# Fitting a nanobody to an SMP-30/Gluconolactonase/LRE-like protein

This site asks a binder for several kinds of chemistry at once. Its strands offer backbone hydrogen bonds and greasy isoleucine side chains, while close by lie acidic residues that are costly to bury without a polar partner. The target is an SMP-30/Gluconolactonase/LRE-like region domain-containing protein from Verrucomicrobiota, possibly just one domain of it, and the binder is a 121-residue nanobody. All structures and binding effects here are computed, and none is measured.

Target sequence: MLNTDSGNVIAKIDISGDPDEIFYDSKYHRIYTLCGAGKINILDQIDPNTYAVSTKIDTKDGARTGLFVPERQALFVAIPHRGSQDAEIREYKIE

Starting nanobody: EVQLVESGGGTVQPGGSLRLSCEVSGTSIRIIGLGWDRQAPGKQRELVATINSGGRINYADSVKGRFAISRDKDKNTVYLEMNNLKPEDTAVYYCDVPYFDRRTEWLILSWGQGTQVTVSS

Co-folded model of the target and the binder:
Amino acid sequence: MLNTDSGNVIAKIDISGDPDEIFYDSKYHRIYTLCGAGKINILDQIDPNTYAVSTKIDTKDGARTGLFVPERQALFVAIPHRGSQDAEIREYKIE
Amino acid sequence: EVQLVESGGGTVQPGGSLRLSCEVSGTSIRIIGLGWDRQAPGKQRELVATINSGGRINYADSVKGRFAISRDKDKNTVYLEMNNLKPEDTAVYYCDVPYFDRRTEWLILSWGQGTQVTVSS
């Protein structure tokens, strides 16, 4: 996996959607991605070079940004207004 | 492909300062975040600091108030200013650049080659 050139790829992950924001959960060795297509991907670290998508959570179209709050073990995700979709901040508890 | 070029490591006495930099280049990619990890011998990787595309910054508790991350908005260059260095800061520091590769549609987690920081008297 490691490359002796000027950069090293640690992992390549086939992920659903075009990720816009990434959060690291160092306590549980996970990564969260927010995708504007309305998904949260939860990636579990199997080993330092191997990650697997363990969970996909549906959000709403356009939900590109948020905040991970480790003390609450929660992602707060900004849902934009779109047609019949009202704007809101959703809390997603991550266990 | 992406190239990550780190610099600025070295040996300093406790209380000293160092400035790390990482220049990121590549085509057909979208950088999702920029940051720094560190790994001491026999220890797990520790996330040190991150800065997202909107400028939001996060630090590990162990470095808050001593380290400052920044980026050059005109370049994909990220910096880590390390002040009041302590022996426990001794580690290899890696530029941490998650990006989306538009050609393969994969999320790529990548580190640079690493730069050694040693804090000893």

Numbering runs sequentially along each chain, without an antibody scheme. Target residues are always labelled as such, and all others belong to the nanobody.

In the starting model, the third binding loop, CDR3, runs along target N8 to I13, pairing backbone with backbone. CDR1 and CDR2 face the acidic target residues D18, D20 and E21. In each round a script makes replacements in the working design, meaning the best one so far.

## Round 1: Y99F/S110V

In CDR3, Y99 grazes target V9, and S110 lightly touches target N8, V9 and I10. Replacing both is expected to reduce affinity, so the starting design stays.

V110 rests against target N8 and V9, while F99 has no stable contact. Each replacement removes a hydroxyl, but the contacts do not explain the loss.

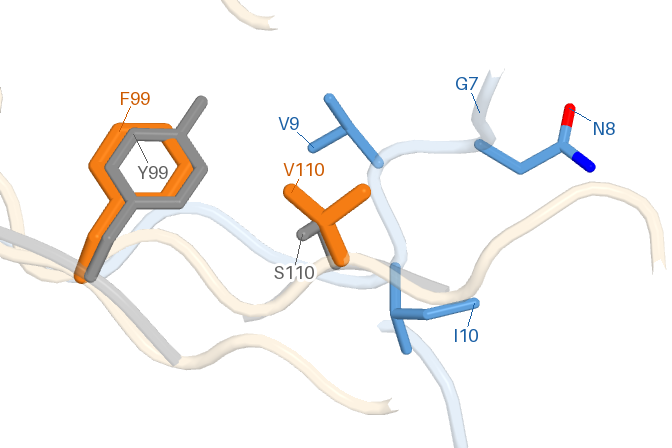
Y99F/S110V near target N8, V9 and I10, with old side chains gray, new ones orange and target residues blue. Throughout, dashed lines are the polar contacts of just the one model drawn; the text follows the consensus of the predictions, so the two can differ.

## Round 2: F100W/W106L

Also in CDR3, F100 lies against target D18 and P19, and W106 covers target K12, I13 and D14. Computed binding goes up, and this becomes the working design.

W100 keeps the old contacts, reaches target I15 and G17, and hydrogen-bonds to target D18. L106 retains target K12 and D14. Tryptophan's broader ring and NH donor plausibly suit this partly greasy, partly acidic loop, though either replacement could contribute.

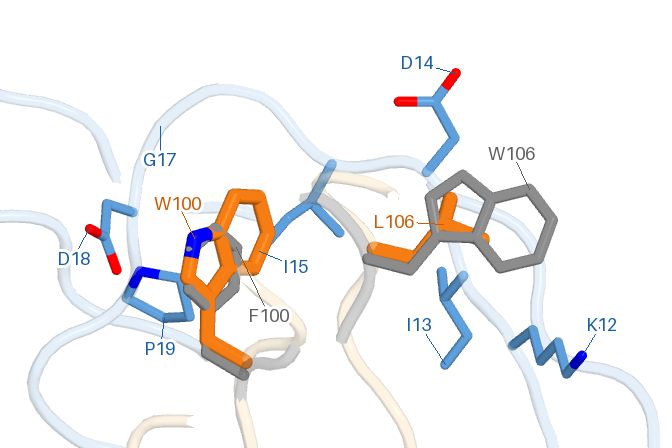
F100W/W106L with target K12 to I15 and G17 to P19.

## Round 3: R56N/L109R

R56 in CDR2 forms a salt bridge with target E21 and a hydrogen bond to the target G66 backbone. L109 in CDR3 pairs with the backbone of target I10 and A11, its side chain among target A11, I13, I31 and Y51. The predicted loss is large, and the pair is dropped.

No reliable binding arrangement emerges. Placing a charge in leucine's hydrophobic surroundings is a likely cause.

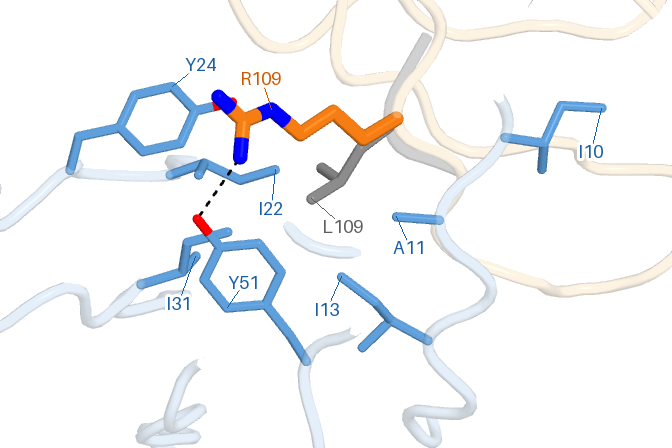
L109R among target A11, I13, I31 and Y51.

## Round 4: I32F/L107Y

I32 in CDR1 sits against target P19, E21 and I22. L107 in CDR3 pairs backbones with target I13 and touches target I13 and I15. The two aromatics are expected to hurt badly, and neither is kept.

The nanobody can no longer be placed with confidence, perhaps because rings are too bulky for these spaces.

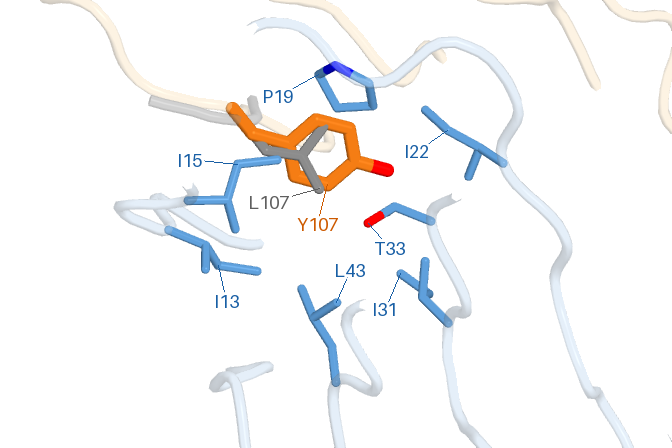
L107Y beside target I13, I15 and I22.

## Round 5: P98V/S110E

P98 in CDR3 contacts target I22, while S110 skims target N8 to I10. This pair is predicted to be strongly deleterious and is discarded.

The modelled complex is uncertain. Losing proline may loosen the loop, and glutamate adds negative charge against an already acidic target.

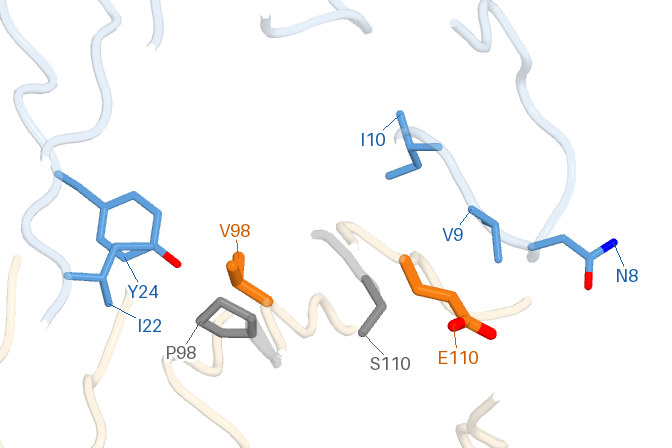
P98V/S110E with target N8, V9, I10 and I22.

## Round 6: I32S/W100F

I32 leans on target P19, E21 and I22, and W100 spans the neighbouring target loop, bonding to target D18. Computed binding drops sharply, leaving the working design unchanged.

S32 only brushes target E21 and I22, and F100 touches target I15 and P19 without the hydrogen bond. The nanobody shifts, L107 loses its backbone pairing, and D61 approaches the like-charged target E71. Shrinking both side chains probably removes support that keeps CDR3 aligned.

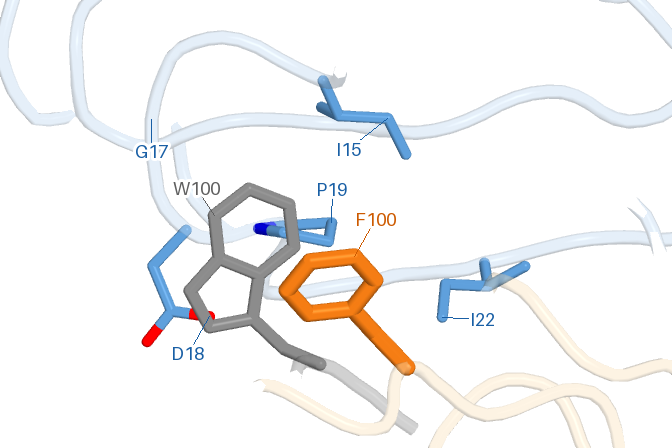
W100F against target I15, G17, D18 and P19.

## Round 7: I108E/L109N

I108 contacts target V9 and K12, next to L109 in its hydrophobic cluster. Making both polar is expected to reduce affinity greatly, so they stay as they were.

No dependable pose is found. Both new residues still have backbone groups available for pairing, which suggests that the strand needs nonpolar side chains too.

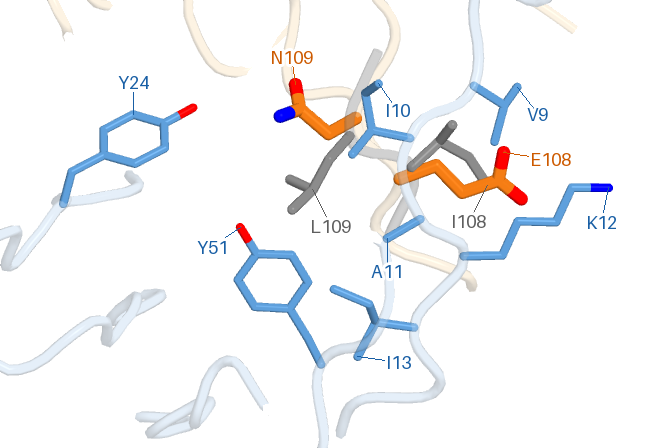
I108E/L109N overlaid on the earlier pose, with target V9 to I13 and Y51.

## Round 8: I32L/L107D

I32 meets target P19, E21 and I22, and L107 lies against target I13 and I15. The result is a large predicted loss, and the pair is set aside.

The binding geometry is unresolved. Aspartate beside two isoleucines is the more obvious suspect, although leucine's different branching at position 32 may also matter.

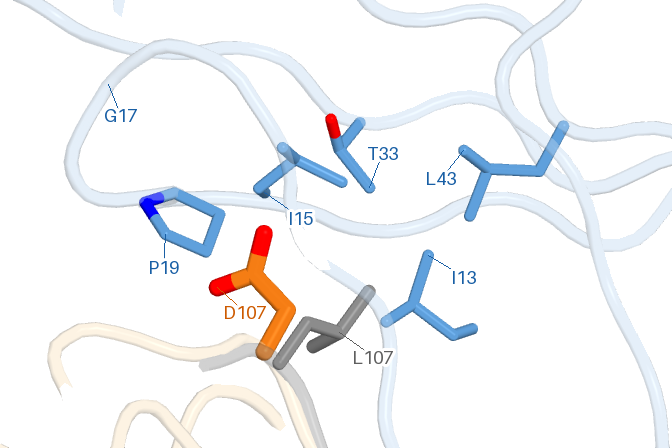
L107D overlaid on the earlier pose, near target I13 and I15.

## Round 9: L106G/L109Y

L106 touches target K12 and D14, while L109 nestles among target A11, I13, I31 and Y51. These replacements are expected to hurt severely and are not adopted.

There is no trustworthy complex to inspect. Glycine may make the strand too flexible, and tyrosine may crowd the hydrophobic cluster.

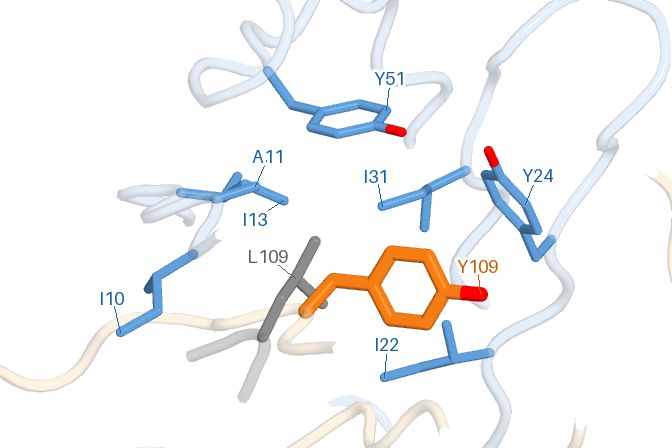
L109Y among target A11, I13, I31 and Y51.

## Round 10: D96P/L106R

D96, at the base of CDR3, hydrogen-bonds to target Y24, and L106 rests on target K12 and D14. Computed binding goes down, so the working design stands.

R106 gains a salt bridge with target D14, but P96 makes no lasting contact. The lost bond, or proline's constraint on the backbone, may outweigh the new charge pair.

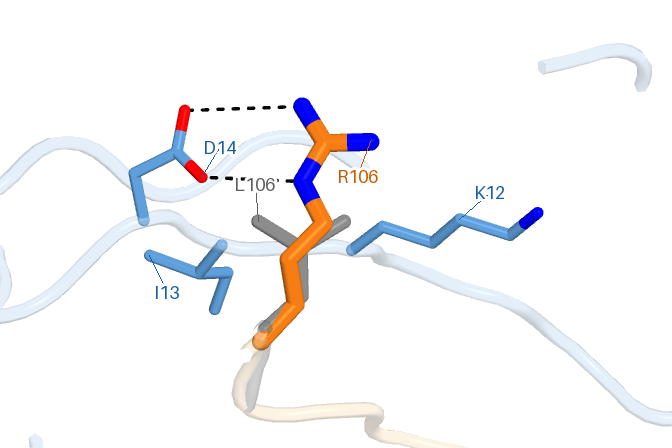
L106R beside target K12, I13 and D14.

## Round 11: N52G/R56N

Both CDR2 residues engage target E21, N52 by a hydrogen bond and R56 by a salt bridge. R56 also bonds to the target G66 backbone. The pair is expected to enhance affinity and joins the working design.

G52 has no steady partner, and N56 only grazes target E21, F23, G66 and L67. However, S53 now hydrogen-bonds to the target D20 backbone. Smaller side chains may let CDR2 settle more comfortably. Since R56N is tolerated here, L109R looks the likelier culprit in round 3.

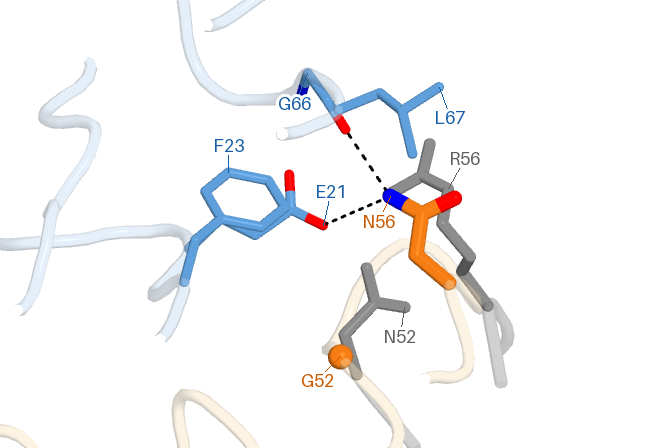
N52G/R56N with target E21, F23, G66 and L67.

## Round 12: D96E/L107V

D96 now only skims target Y24, while L107 still holds target I13 and I15. Both replacements preserve chemical class. Together they are predicted to be highly deleterious, and neither is retained.

The nanobody finds no convincing placement. Valine may be too short for leucine's site, or glutamate too long for the loop's base.

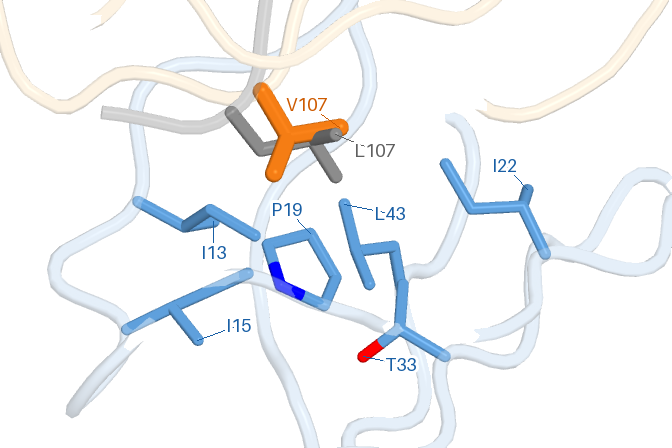
L107V near target I13, I15 and P19.

## Round 13: L107W/I108W

L107 contacts target I13 and I15, and its neighbour I108 contacts target V9 and K12. With tryptophan at both, computed binding falls steeply, and the variant is dropped.

Its pose is uncertain. Two large rings could prevent the close approach that backbone pairing requires.

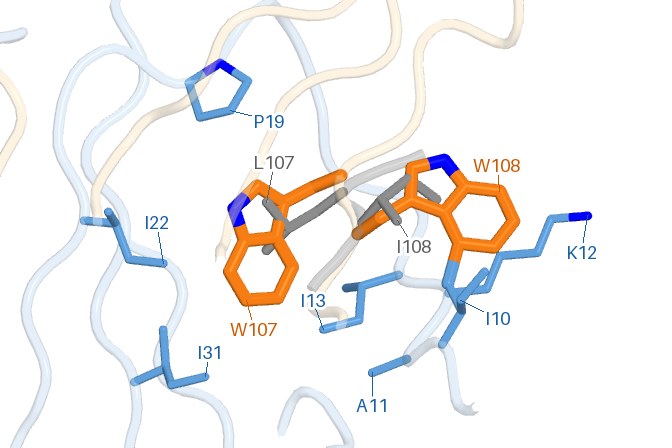
L107W/I108W along target I10 to I13.

## Round 14: R30F/I32M

In CDR1, R30 hydrogen-bonds to the target P19 backbone, and I32 touches target P19, E21 and I22. A large predicted loss rules out the pair.

The new contacts cannot be read reliably. Phenylalanine lacks arginine's donors and positive charge, which probably suit this acidic patch, and flexible methionine may fit less snugly than isoleucine.

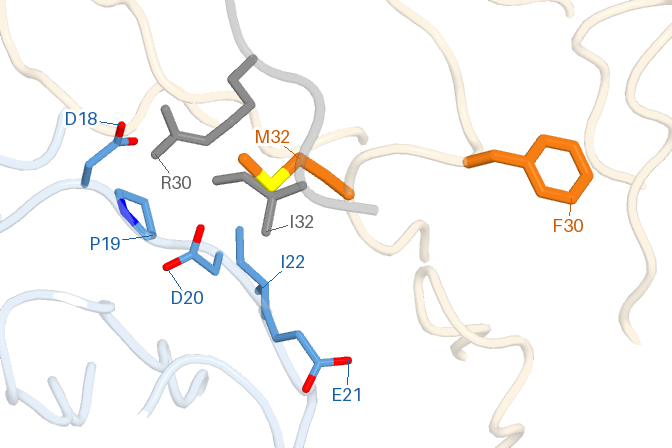
R30F/I32M facing target D18 to I22.

## Round 15: G54R/L107N

G54 in CDR2 lies at the fringe of target E21, and L107 sits on target I13 and I15. The replacements are expected to reduce affinity substantially and are left behind.

No well-defined complex results. Asparagine is probably too polar for leucine's site, though arginine could also disturb the CDR2 turn.

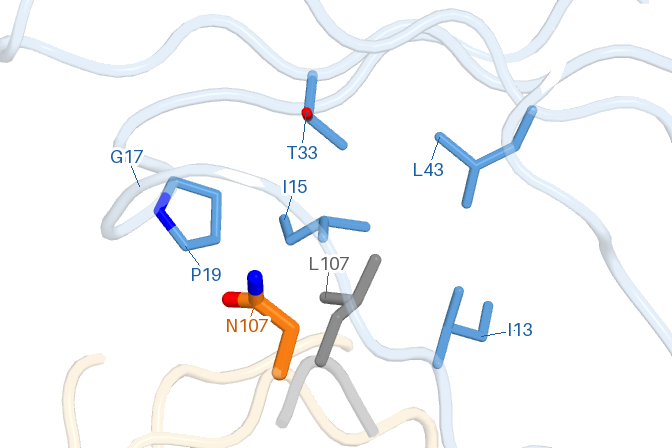
L107N overlaid on the earlier pose, beside target I13 and I15.

## Round 16: W100F/L106N

W100 covers target I15, G17, D18 and P19, while L106 meets target K12 and D14. This combination is expected to hurt considerably, so both residues remain.

F100 keeps only target D18 and P19, with no hydrogen bond, and N106 touches target I13. E105 gains a backbone bond to target I15, apparently too little to offset the lost side-chain contacts.

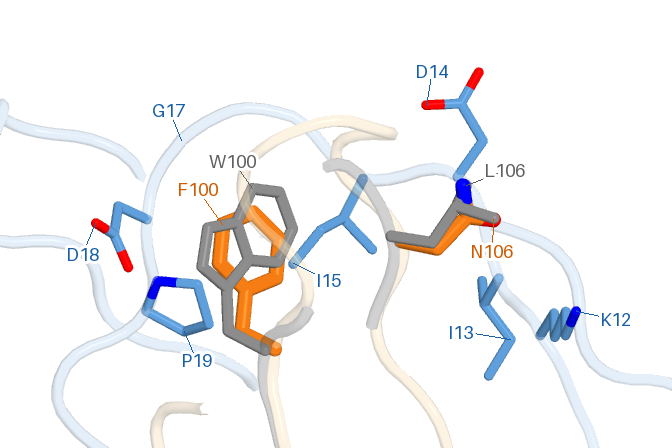
W100F/L106N with target K12 to I15, D18 and P19.

## Round 17: S53G/D96G

S53 bonds to the target D20 backbone, and D96 lightly touches target Y24. Computed binding goes far down, and the working design is kept.

Neither glycine holds a contact, and L47 and T50 both lose their packing against target Y24. Removing these small side chains may therefore loosen a wider part of the interface.

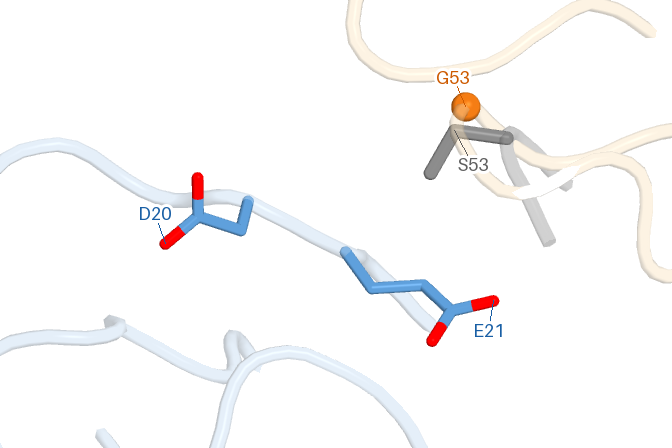
S53G next to target D20 and E21.

## Round 18: L106W/L109F

L106 lies on target K12 and D14, and L109 fits among target A11, I13, I31 and Y51. Enlarging both brings a heavy predicted loss, and neither is carried forward.

W106 adds target I13. F109 keeps its backbone bonds but trades target Y51 for target I22. Although N56 and S110 gain contacts, L107 loses its packing against target I13, as does I108 against target K12. The extra bulk seems to unseat the residues in between.

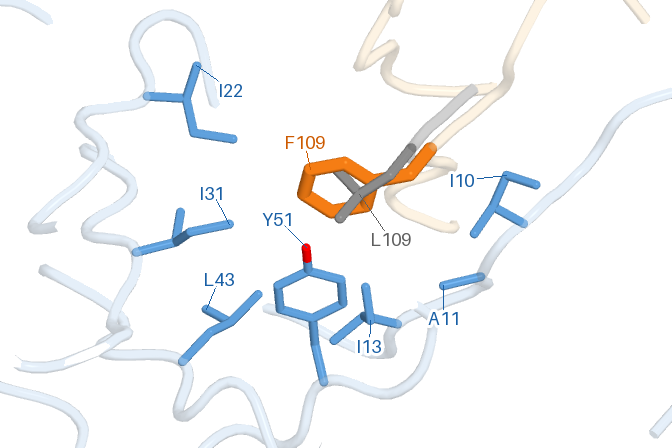
L109F among target I13, I22, I31 and Y51.

## Round 19: R30Y/S53G

R30 and S53 hydrogen-bond to the backbone of target P19 and D20, respectively. Replacing them is predicted to be strongly deleterious, and the pair is rejected.

The pose becomes unreliable, plausibly because two adjacent polar anchors disappear together.

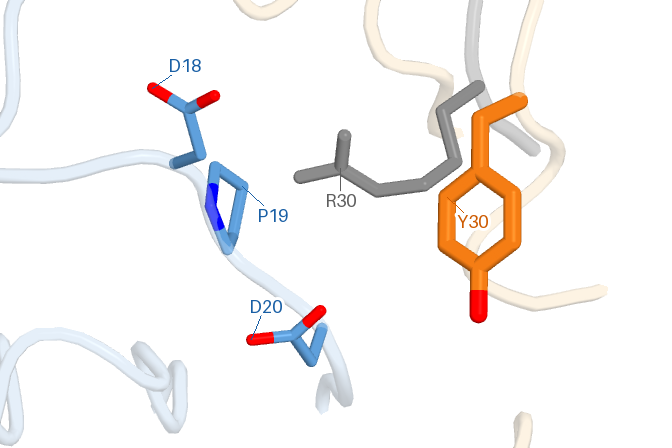
R30Y overlaid on the earlier pose, with target D18, P19 and D20.

## The resulting design

The best design overall carries N52G/R56N/F100W/W106L, from rounds 2 and 11. It is predicted to bind better than the start, with moderate confidence in the modelled interface.

Final sequence: EVQLVESGGGTVQPGGSLRLSCEVSGTSIRIIGLGWDRQAPGKQRELVATIGSGGNINYADSVKGRFAISRDKDKNTVYLEMNNLKPEDTAVYYCDVPYWDRRTELLILSWGQGTQVTVSS

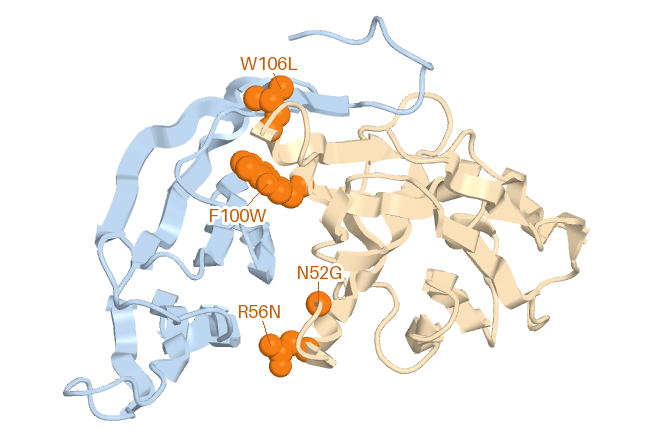
The whole final complex, with the target pale blue, the nanobody pale orange and side chains that differ from the start as orange spheres.

## What this target wants

The predictions favor a CDR3 strand whose backbone pairs with the target through L107, L109 and the adjoining framework residue W111, with medium-sized aliphatic side chains at 107 to 109. Every variant replacing either leucine shows a large predicted loss, whether the newcomer is charged, polar or aromatic, or even valine at 107. Replacements always come in pairs, so preferences at single positions remain inferences.

Around target P19, the models favor isoleucine at 32 and tryptophan at 100, the latter accompanied by leucine at 106. The acidic stretch appears best met by R30 and S53 bonding to its backbone, with small, uncharged residues at 52 and 56. P98 against target I22, and L47 and T50 against target Y24, also look worth preserving.

The predictions argue against extra bulk or polarity on the paired strand, aromatics in place of R30, and replacing D96. They also caution against judging a design by its salt bridges: computed binding goes down in a variant that gains one and up in a variant that gives one away.